Substitutions in a helical minibinder against a bacterial nuclease

The site on this bacterial nuclease posed a problem of mixed chemistry. It consisted largely of β-strands, with aromatic and aliphatic side chains lying close to both basic and acidic groups. A binder had to cover the nonpolar surface while accommodating charges that are costly to remove from water.

Target sequence: MTLKNTYIYNAFVHKVVDGDTFDVTIDLGFSVTSFQRIRLYGIDAYETSLRRGTTPEEKEKGLAAKHLLQERLEGKNVVLETIQDKQGKYGRYLANVYIDGESVADILTKHAFVKQ

Starting minibinder, 68 residues: QQQLTQQELMAAYLQQRRYIRRRMRQQGQGQGQGADLDDDELDDNPQFQQQLMRNFQQFLQRVQRRRQ

Predicted structure:
């Protein structure tokens, strides 16, 4: 019998870095944990600094998104569903993230905090 | 052989952030860099992030070994 691999983990959120990036400790089971930087899959959050091409209005949205997620996620447990369970070249894993059963990507989309 | 609580995990993480920030400040005193970076600037700093990942992962591994 061959079981499907499941890439779903409980994790603790240490810090919201910006509107799509978090630092977490992941519970891998068997008393093993891993500290990783996670990027939300499939979304592109507004930038939080005035850098190349970022308007003040886009920065305001980026900071609002970051502050919303800090209030909802920091110090809390989330569920991660990692995409292909691999790390990109910048040391980040891509994942869907859920807080209390609610998709973080959906929360950001409902508040229009993602770039089209 | 107990799991760390959320409070213990957060406290250890924040302690590592303070430690690394202090070390970078000491190393940068003569050039005026790194001394007063806020948390957002630190999170974008590759040297800081690399050191945090290394140090905190080592902390987690030590906790795991003691629980076995």

All structures and binding outcomes described here were computed predictions, and none was measured experimentally. Each candidate was made from, and compared with, the best design so far, called the parent. Substitutions always refer to the binder, and target residues are identified as such.

(1) Q6V and D43W were made together. Binder Q6, in helix 1, lay against target F12, while D43, in helix 2, formed a salt bridge with target K15, touched V17 and made a backbone hydrogen bond to R37. The pair was expected to reduce affinity greatly. No reliable binding mode emerged, possibly because a bulky indole could not replace a small carboxylate among basic residues.

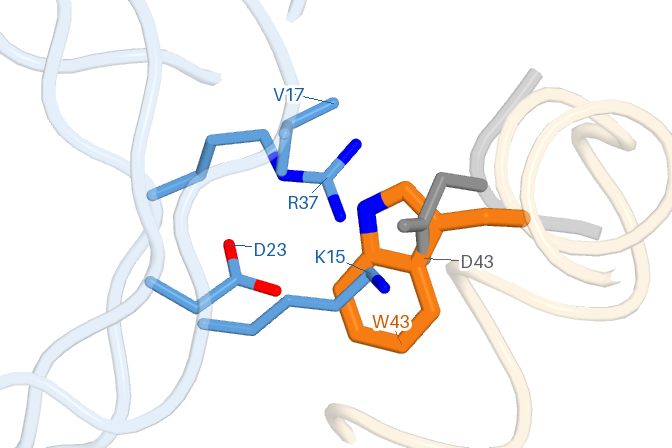
D43W beside target K15, V17, D23 and R37, with the old side chain gray, the new one orange and target residues blue. Only one of the repeated predictions is pictured each time, with dashes for its possible hydrogen bonds; the text goes by what most predictions agree on, which may be fewer bonds.

(2) M10F and R17N altered helix 1, where M10 rested on target F12 and H14, and R17 lay against the similarly charged target K15. A large reduction in affinity was expected. The binder could not be placed with confidence, so any relief of charge repulsion was apparently outweighed, perhaps by the poor fit of a rigid ring at position 10.

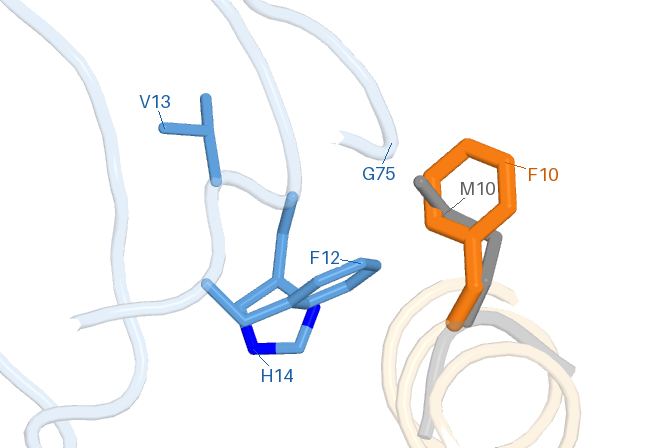
M10F with target F12, V13, H14 and G75.

(3) In helix 3, M53I replaced a methionine touching target F35 and Q36, and L60D a leucine touching target T25 and F35. This candidate was expected to reduce affinity. Its position on the target was uncertain, and the cost of desolvating a carboxylate beside an aromatic ring was one plausible cause.

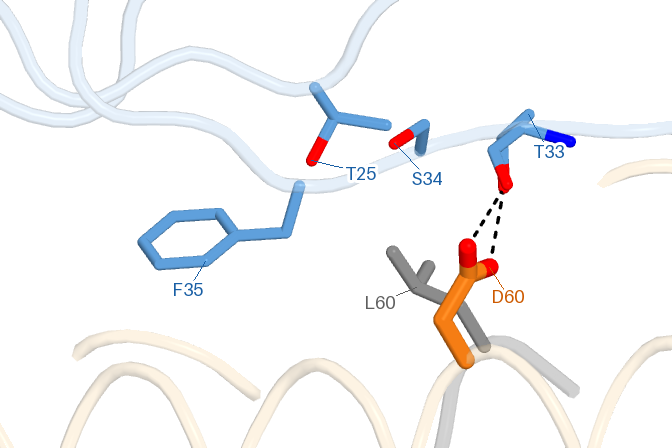
L60D with target T25, T33, S34 and F35.

(4) Q6N shortened the amide lying on target F12, and D44K reversed a charge that had paired with target R51. Together they were expected to enhance affinity greatly, and the candidate became the parent. Binder N6 kept the F12 contact and hydrogen-bonded to target N77, K44 hydrogen-bonded to target T48, and binder D40 gained a salt bridge with target K15. These polar contacts probably outweighed the lost pairing, although neither substitution could be credited alone.

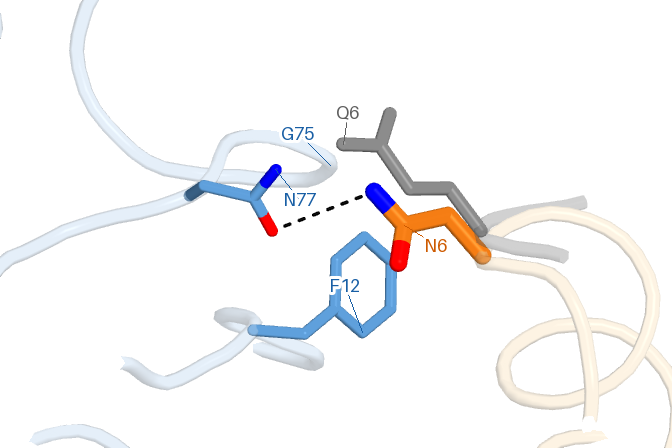
Q6N with target F12, G75 and N77.

(5) M10A and M53R replaced the methionines that covered target F12 and H14, and target F35 and Q36, respectively. Affinity was expected to fall sharply. No dependable complex was obtained. Truncating one side chain and charging the other may have weakened nonpolar packing by helices 1 and 3 at once.

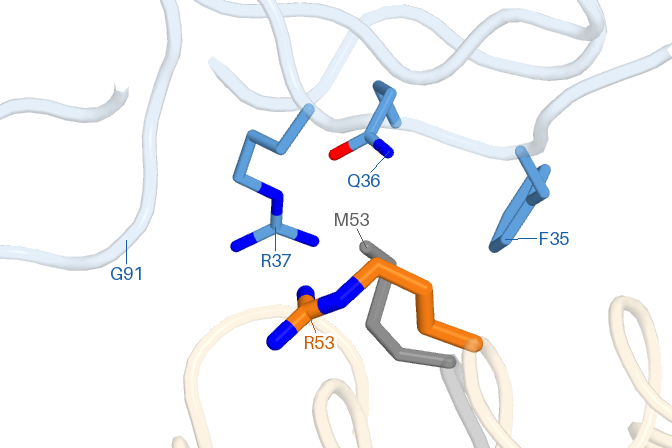
M53R overlaid on the parent's pose, with target F35, Q36, R37 and G91.

(6) D43N neutralized the aspartate paired with target K15, and F56Y added a hydroxyl to the ring lying on target H14 and F35. The expected result was a large reduction in affinity. Both new residues kept the old packing, but the salt bridges from binder positions 43 and 40 to target K15 disappeared, while binder D39 formed one. The placement of negative charge therefore seemed important, though a penalty for burying the hydroxyl was also possible.

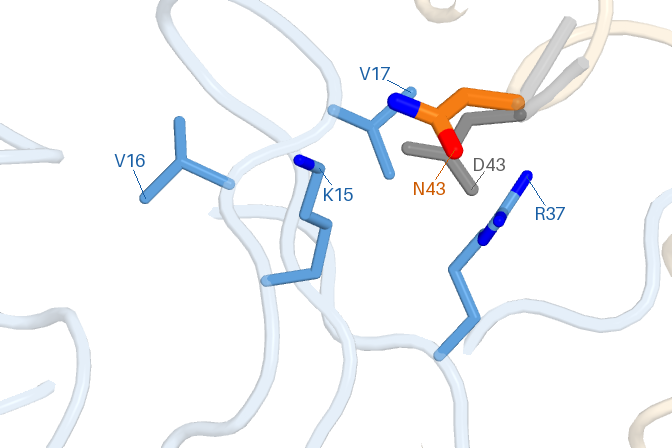
D43N with target K15, V16, V17 and R37.

(7) N6Q restored glutamine where asparagine had contacted target F12 and N77, and K44A removed the lysine bonded to target T48. This was expected to reduce affinity substantially. Q6 kept both contacts, whereas A44 had no steady partner. Binder D40 lost its salt bridge with target K15, although binder Y13 gained a hydrogen bond to target D23. The contacts pointed more toward helix 2 than toward position 6.

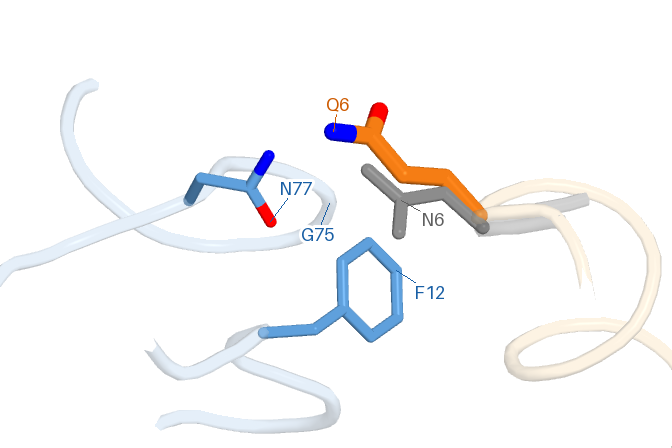
N6Q with target F12, G75 and N77.

(8) K44H changed the partner of target T48, and L60N replaced the leucine spanning target T25, S34 and F35. Reduced affinity was expected. H44 hydrogen-bonded to target D18 instead, while N60 only grazed the strands, suggesting that a polar amide was a poor substitute for leucine's packing.

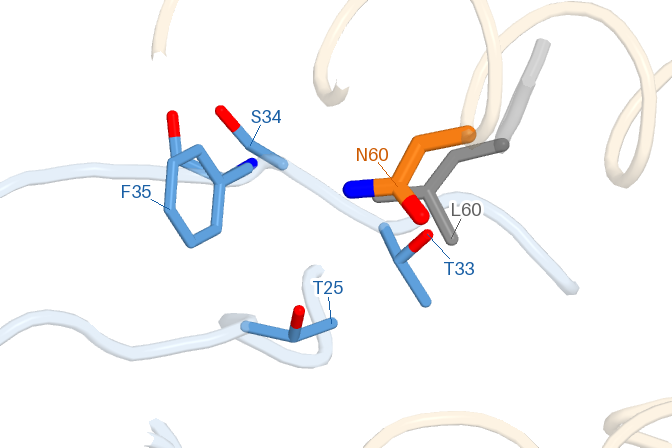
L60N with target T25, T33, S34 and F35.

(9) M53R and Q64R put arginines where helix 3 had touched target F35 and Q36 and, farther along, target V32. They were expected to reduce affinity markedly. The model settled on no clear arrangement, as with the earlier candidate containing M53R. A positive charge near target F35 and R37 may have been unfavorable, but neither candidate isolated it.

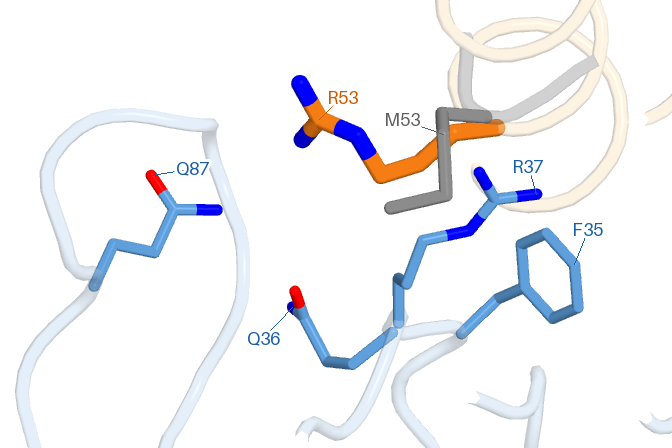
M53R superimposed on the parent's pose, with target F35, Q36, R37 and Q87.

(10) L52T and L60I replaced leucines that both contacted target F35, with L60 also reaching target T25 and S34. A steep loss of affinity was expected. T52 made no persistent contact, I60 merely brushed target T33, and binder D40 and Q64 lost their respective contacts with target K15 and V32. The β-branched side chains apparently could not reproduce leucine's reach from the helix.

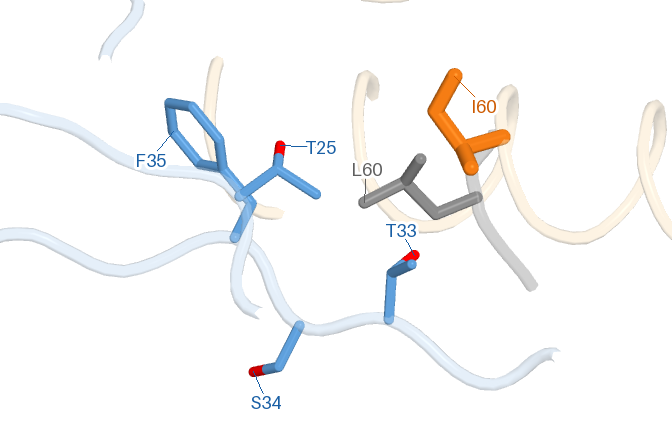
L60I with target T25, T33, S34 and F35.

(11) N6I removed the amide contacting target F12 and N77, and D39Y replaced an aspartate at the fringe of target K15. The combination was expected to reduce affinity greatly. Its contacts could not be assigned reliably, but isoleucine offered no side-chain hydrogen bond, and tyrosine removed a potentially useful charge near the lysine.

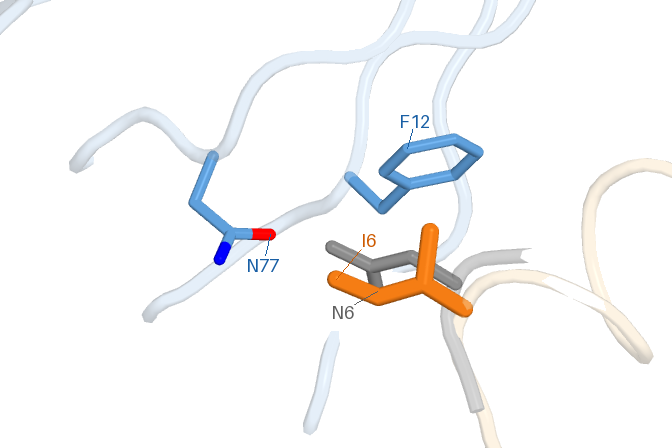
N6I overlaid on the parent's pose, with target F12 and N77.

(12) M10Y and F56W enlarged residues that both touched target H14, with M10 also on target F12 and F56 on target F35. Much lower affinity was expected. No well-defined complex resulted, perhaps because the larger rings crowded the surface around the histidine.

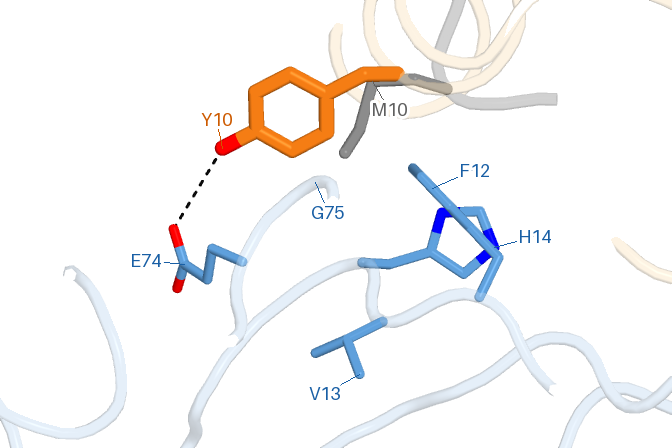
M10Y with target F12, V13, H14, E74 and G75.

(13) R17E reversed the charge beside target K15, and R67T shortened a helix 3 residue that scarcely reached target S31. This candidate was expected to reduce affinity considerably. E17 did form a salt bridge with target K15, but binder D40 lost its own, binder D43 left target V17, and T67 had no stable contact. The new carboxylate may have competed with helix 2 for the same lysine.

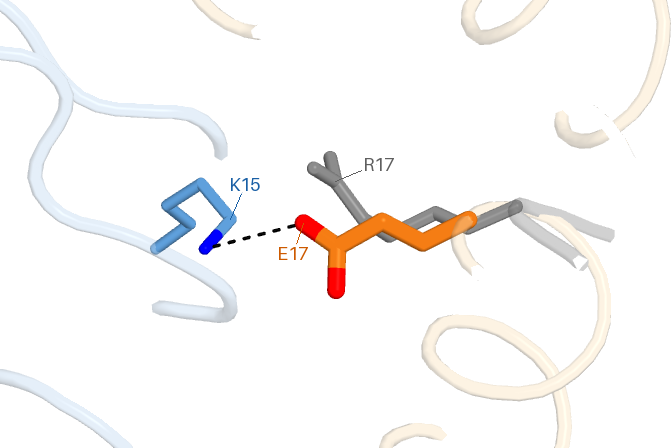
R17E with target K15.

(14) N6Y replaced the asparagine at target F12 and N77, and Y13L replaced the helix 1 ring lying across target H14, K15 and F35. Affinity was expected to drop steeply. The binding mode was unresolved. Leucine may have been too small to span that surface, or tyrosine too large for position 6.

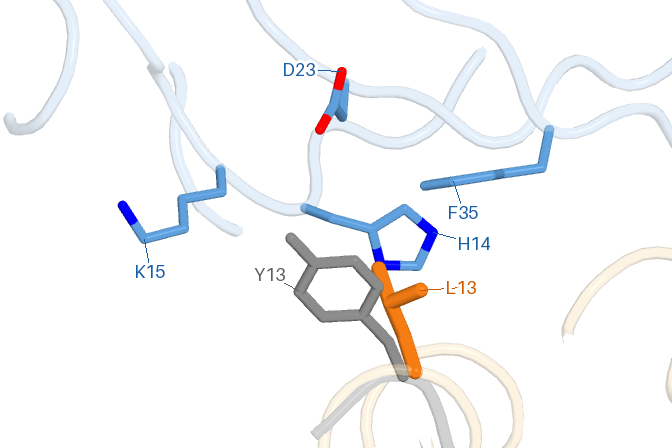
Y13L placed on the parent's pose, with target H14, K15, D23 and F35.

(15) R17D and D43Y changed neighbors of target K15, which the arginine had lain against and the aspartate had paired with. A large reduction in affinity was expected. No trustworthy placement was found, suggesting that an acid on helix 1 could not make up for exchanging the one on helix 2 for a bulky ring.

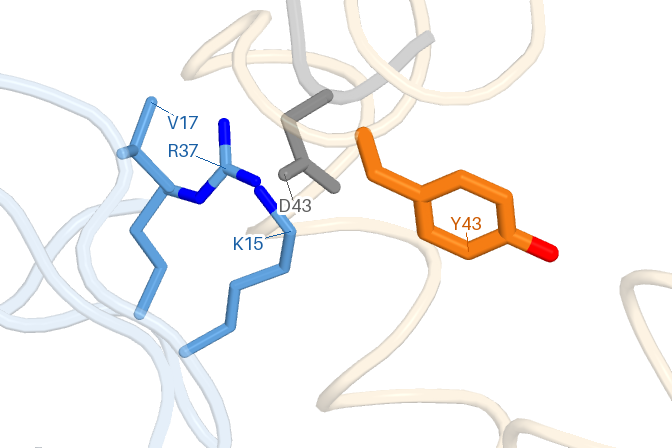
D43Y overlaid on the parent's pose, with target K15, V17 and R37.

(16) N6Y and Q64I substituted more hydrophobic residues for amides, the first at target F12 and N77 and the second at target V32. They were expected to reduce affinity strongly. The complex was again poorly defined, as in every candidate lacking an amide at position 6, although each of those carried a second substitution.

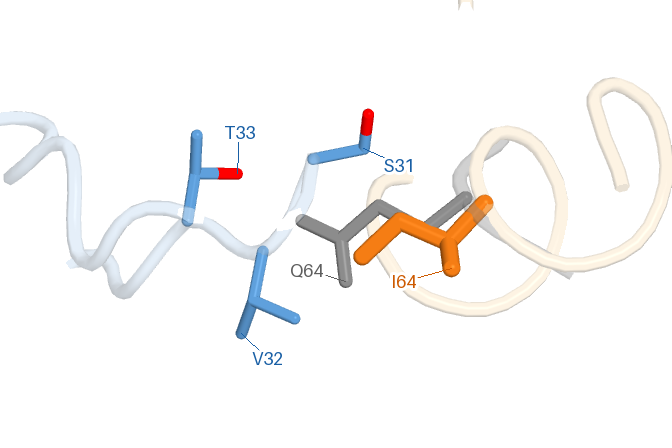
Q64I superimposed on the parent's pose, with target S31, V32 and T33.

(17) R17L removed the positive charge next to target K15, and Q57N shortened the helix 3 amide that hydrogen-bonded to the backbone of target F35. The expected effect was a severe loss of affinity. Without a reliable structure, the contacts could not explain the result.

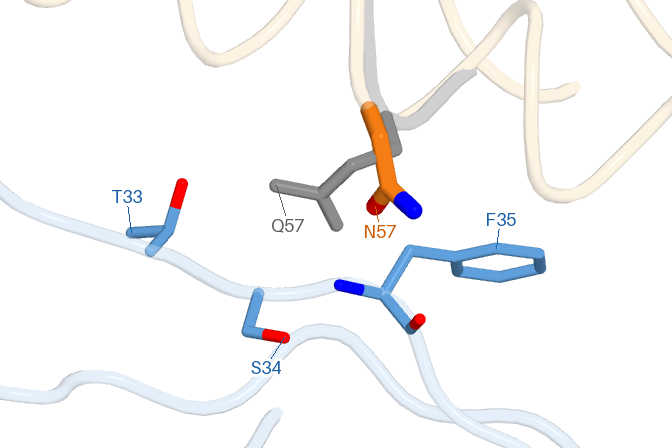
Q57N placed on the parent's pose, with target T33, S34 and F35.

(18) L52Y enlarged a residue resting on target F35, and Q64S shortened one resting on target V32. This pair was expected to reduce affinity greatly. Y52 stayed on F35, while S64 only skimmed target S31. Binder Y13 gained a hydrogen bond to target D23, but D43 no longer packed against target K15 and K44 released target T48. The larger ring may have shifted helix 2 while serine weakened the edge of the interface.

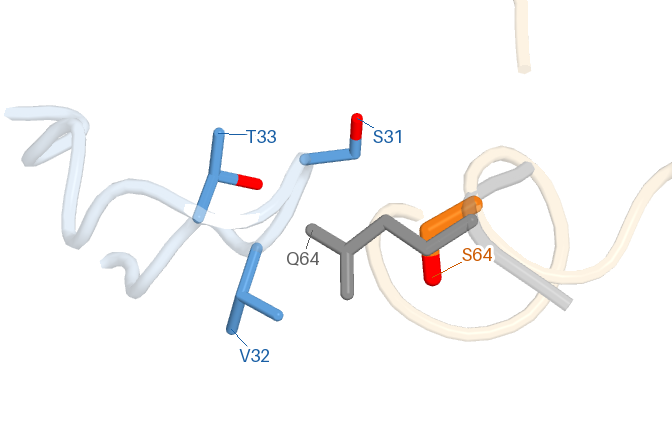
Q64S with target S31, V32 and T33.

(19) Q49L replaced a helix 3 glutamine that lay along target R37 and hydrogen-bonded to it, and Q57N shortened the amide bonded to the backbone of target F35. The candidate was expected to enhance affinity and became the parent. L49 packed against target R37, plausibly along its aliphatic portion, and N57 kept the backbone bond while adding packing on F35. Target D23 gained a hydrogen bond from binder Y13 and a salt bridge from binder R17. These gains apparently outweighed the loss of binder D40's salt bridge and D43's packing with target K15, and of K44's bond to target T48. Because Q57N was tolerated here, R17L became the likelier cause of the loss in candidate 17.

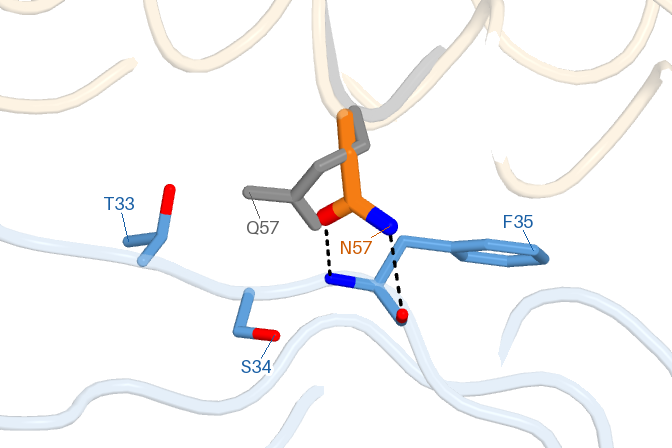
Q57N with target T33, S34 and F35.

Candidate 19 was the best design overall. It carried Q6N, D44K, Q49L and Q57N, had a confidently modelled interface, and was expected to have much higher affinity than the starting design.

Final sequence: QQQLTNQELMAAYLQQRRYIRRRMRQQGQGQGQGADLDDDELDKNPQFLQQLMRNFNQFLQRVQRRRQ

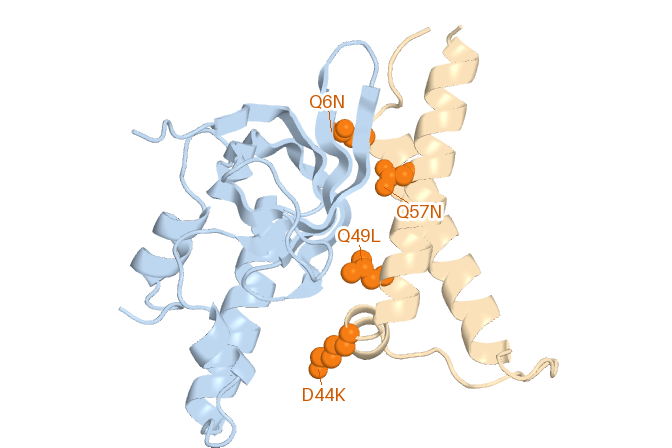
The final complex, with the target pale blue, the binder pale orange and side chains that differ from the start as orange spheres.

Taken together, the predictions favored a closely fitted nonpolar core over target F12, H14 and F35, supplied by binder L9, M10 and Y13 in helix 1 and L52, M53, F56 and L60 in helix 3. Flexible methionines at 10 and 53, leucines at 52 and 60, and the original rings at 13 and 56 were preferred. Every candidate that altered this core lost predicted affinity, whether the new residue was larger, smaller, β-branched or polar. Since substitutions always came in pairs, the preferences at individual positions remained inferences.

Around the core, the predictions favored short amides at binder positions 6 and 57, for hydrogen bonds to target N77 and the F35 backbone, and leucine at 49 against target R37. They also favored keeping binder D43 between target K15 and R37, binder D40 near target K66, binder R17 within reach of target D23, and binder Q64 on target V32. Lysine was the preferred residue at 44, although its hydrogen bond did not persist and so could not fully explain that preference. The changes to avoid were hydrophobic residues at position 6, loss of the carboxylate at 43, and replacement of R17 merely because it lay beside a like charge.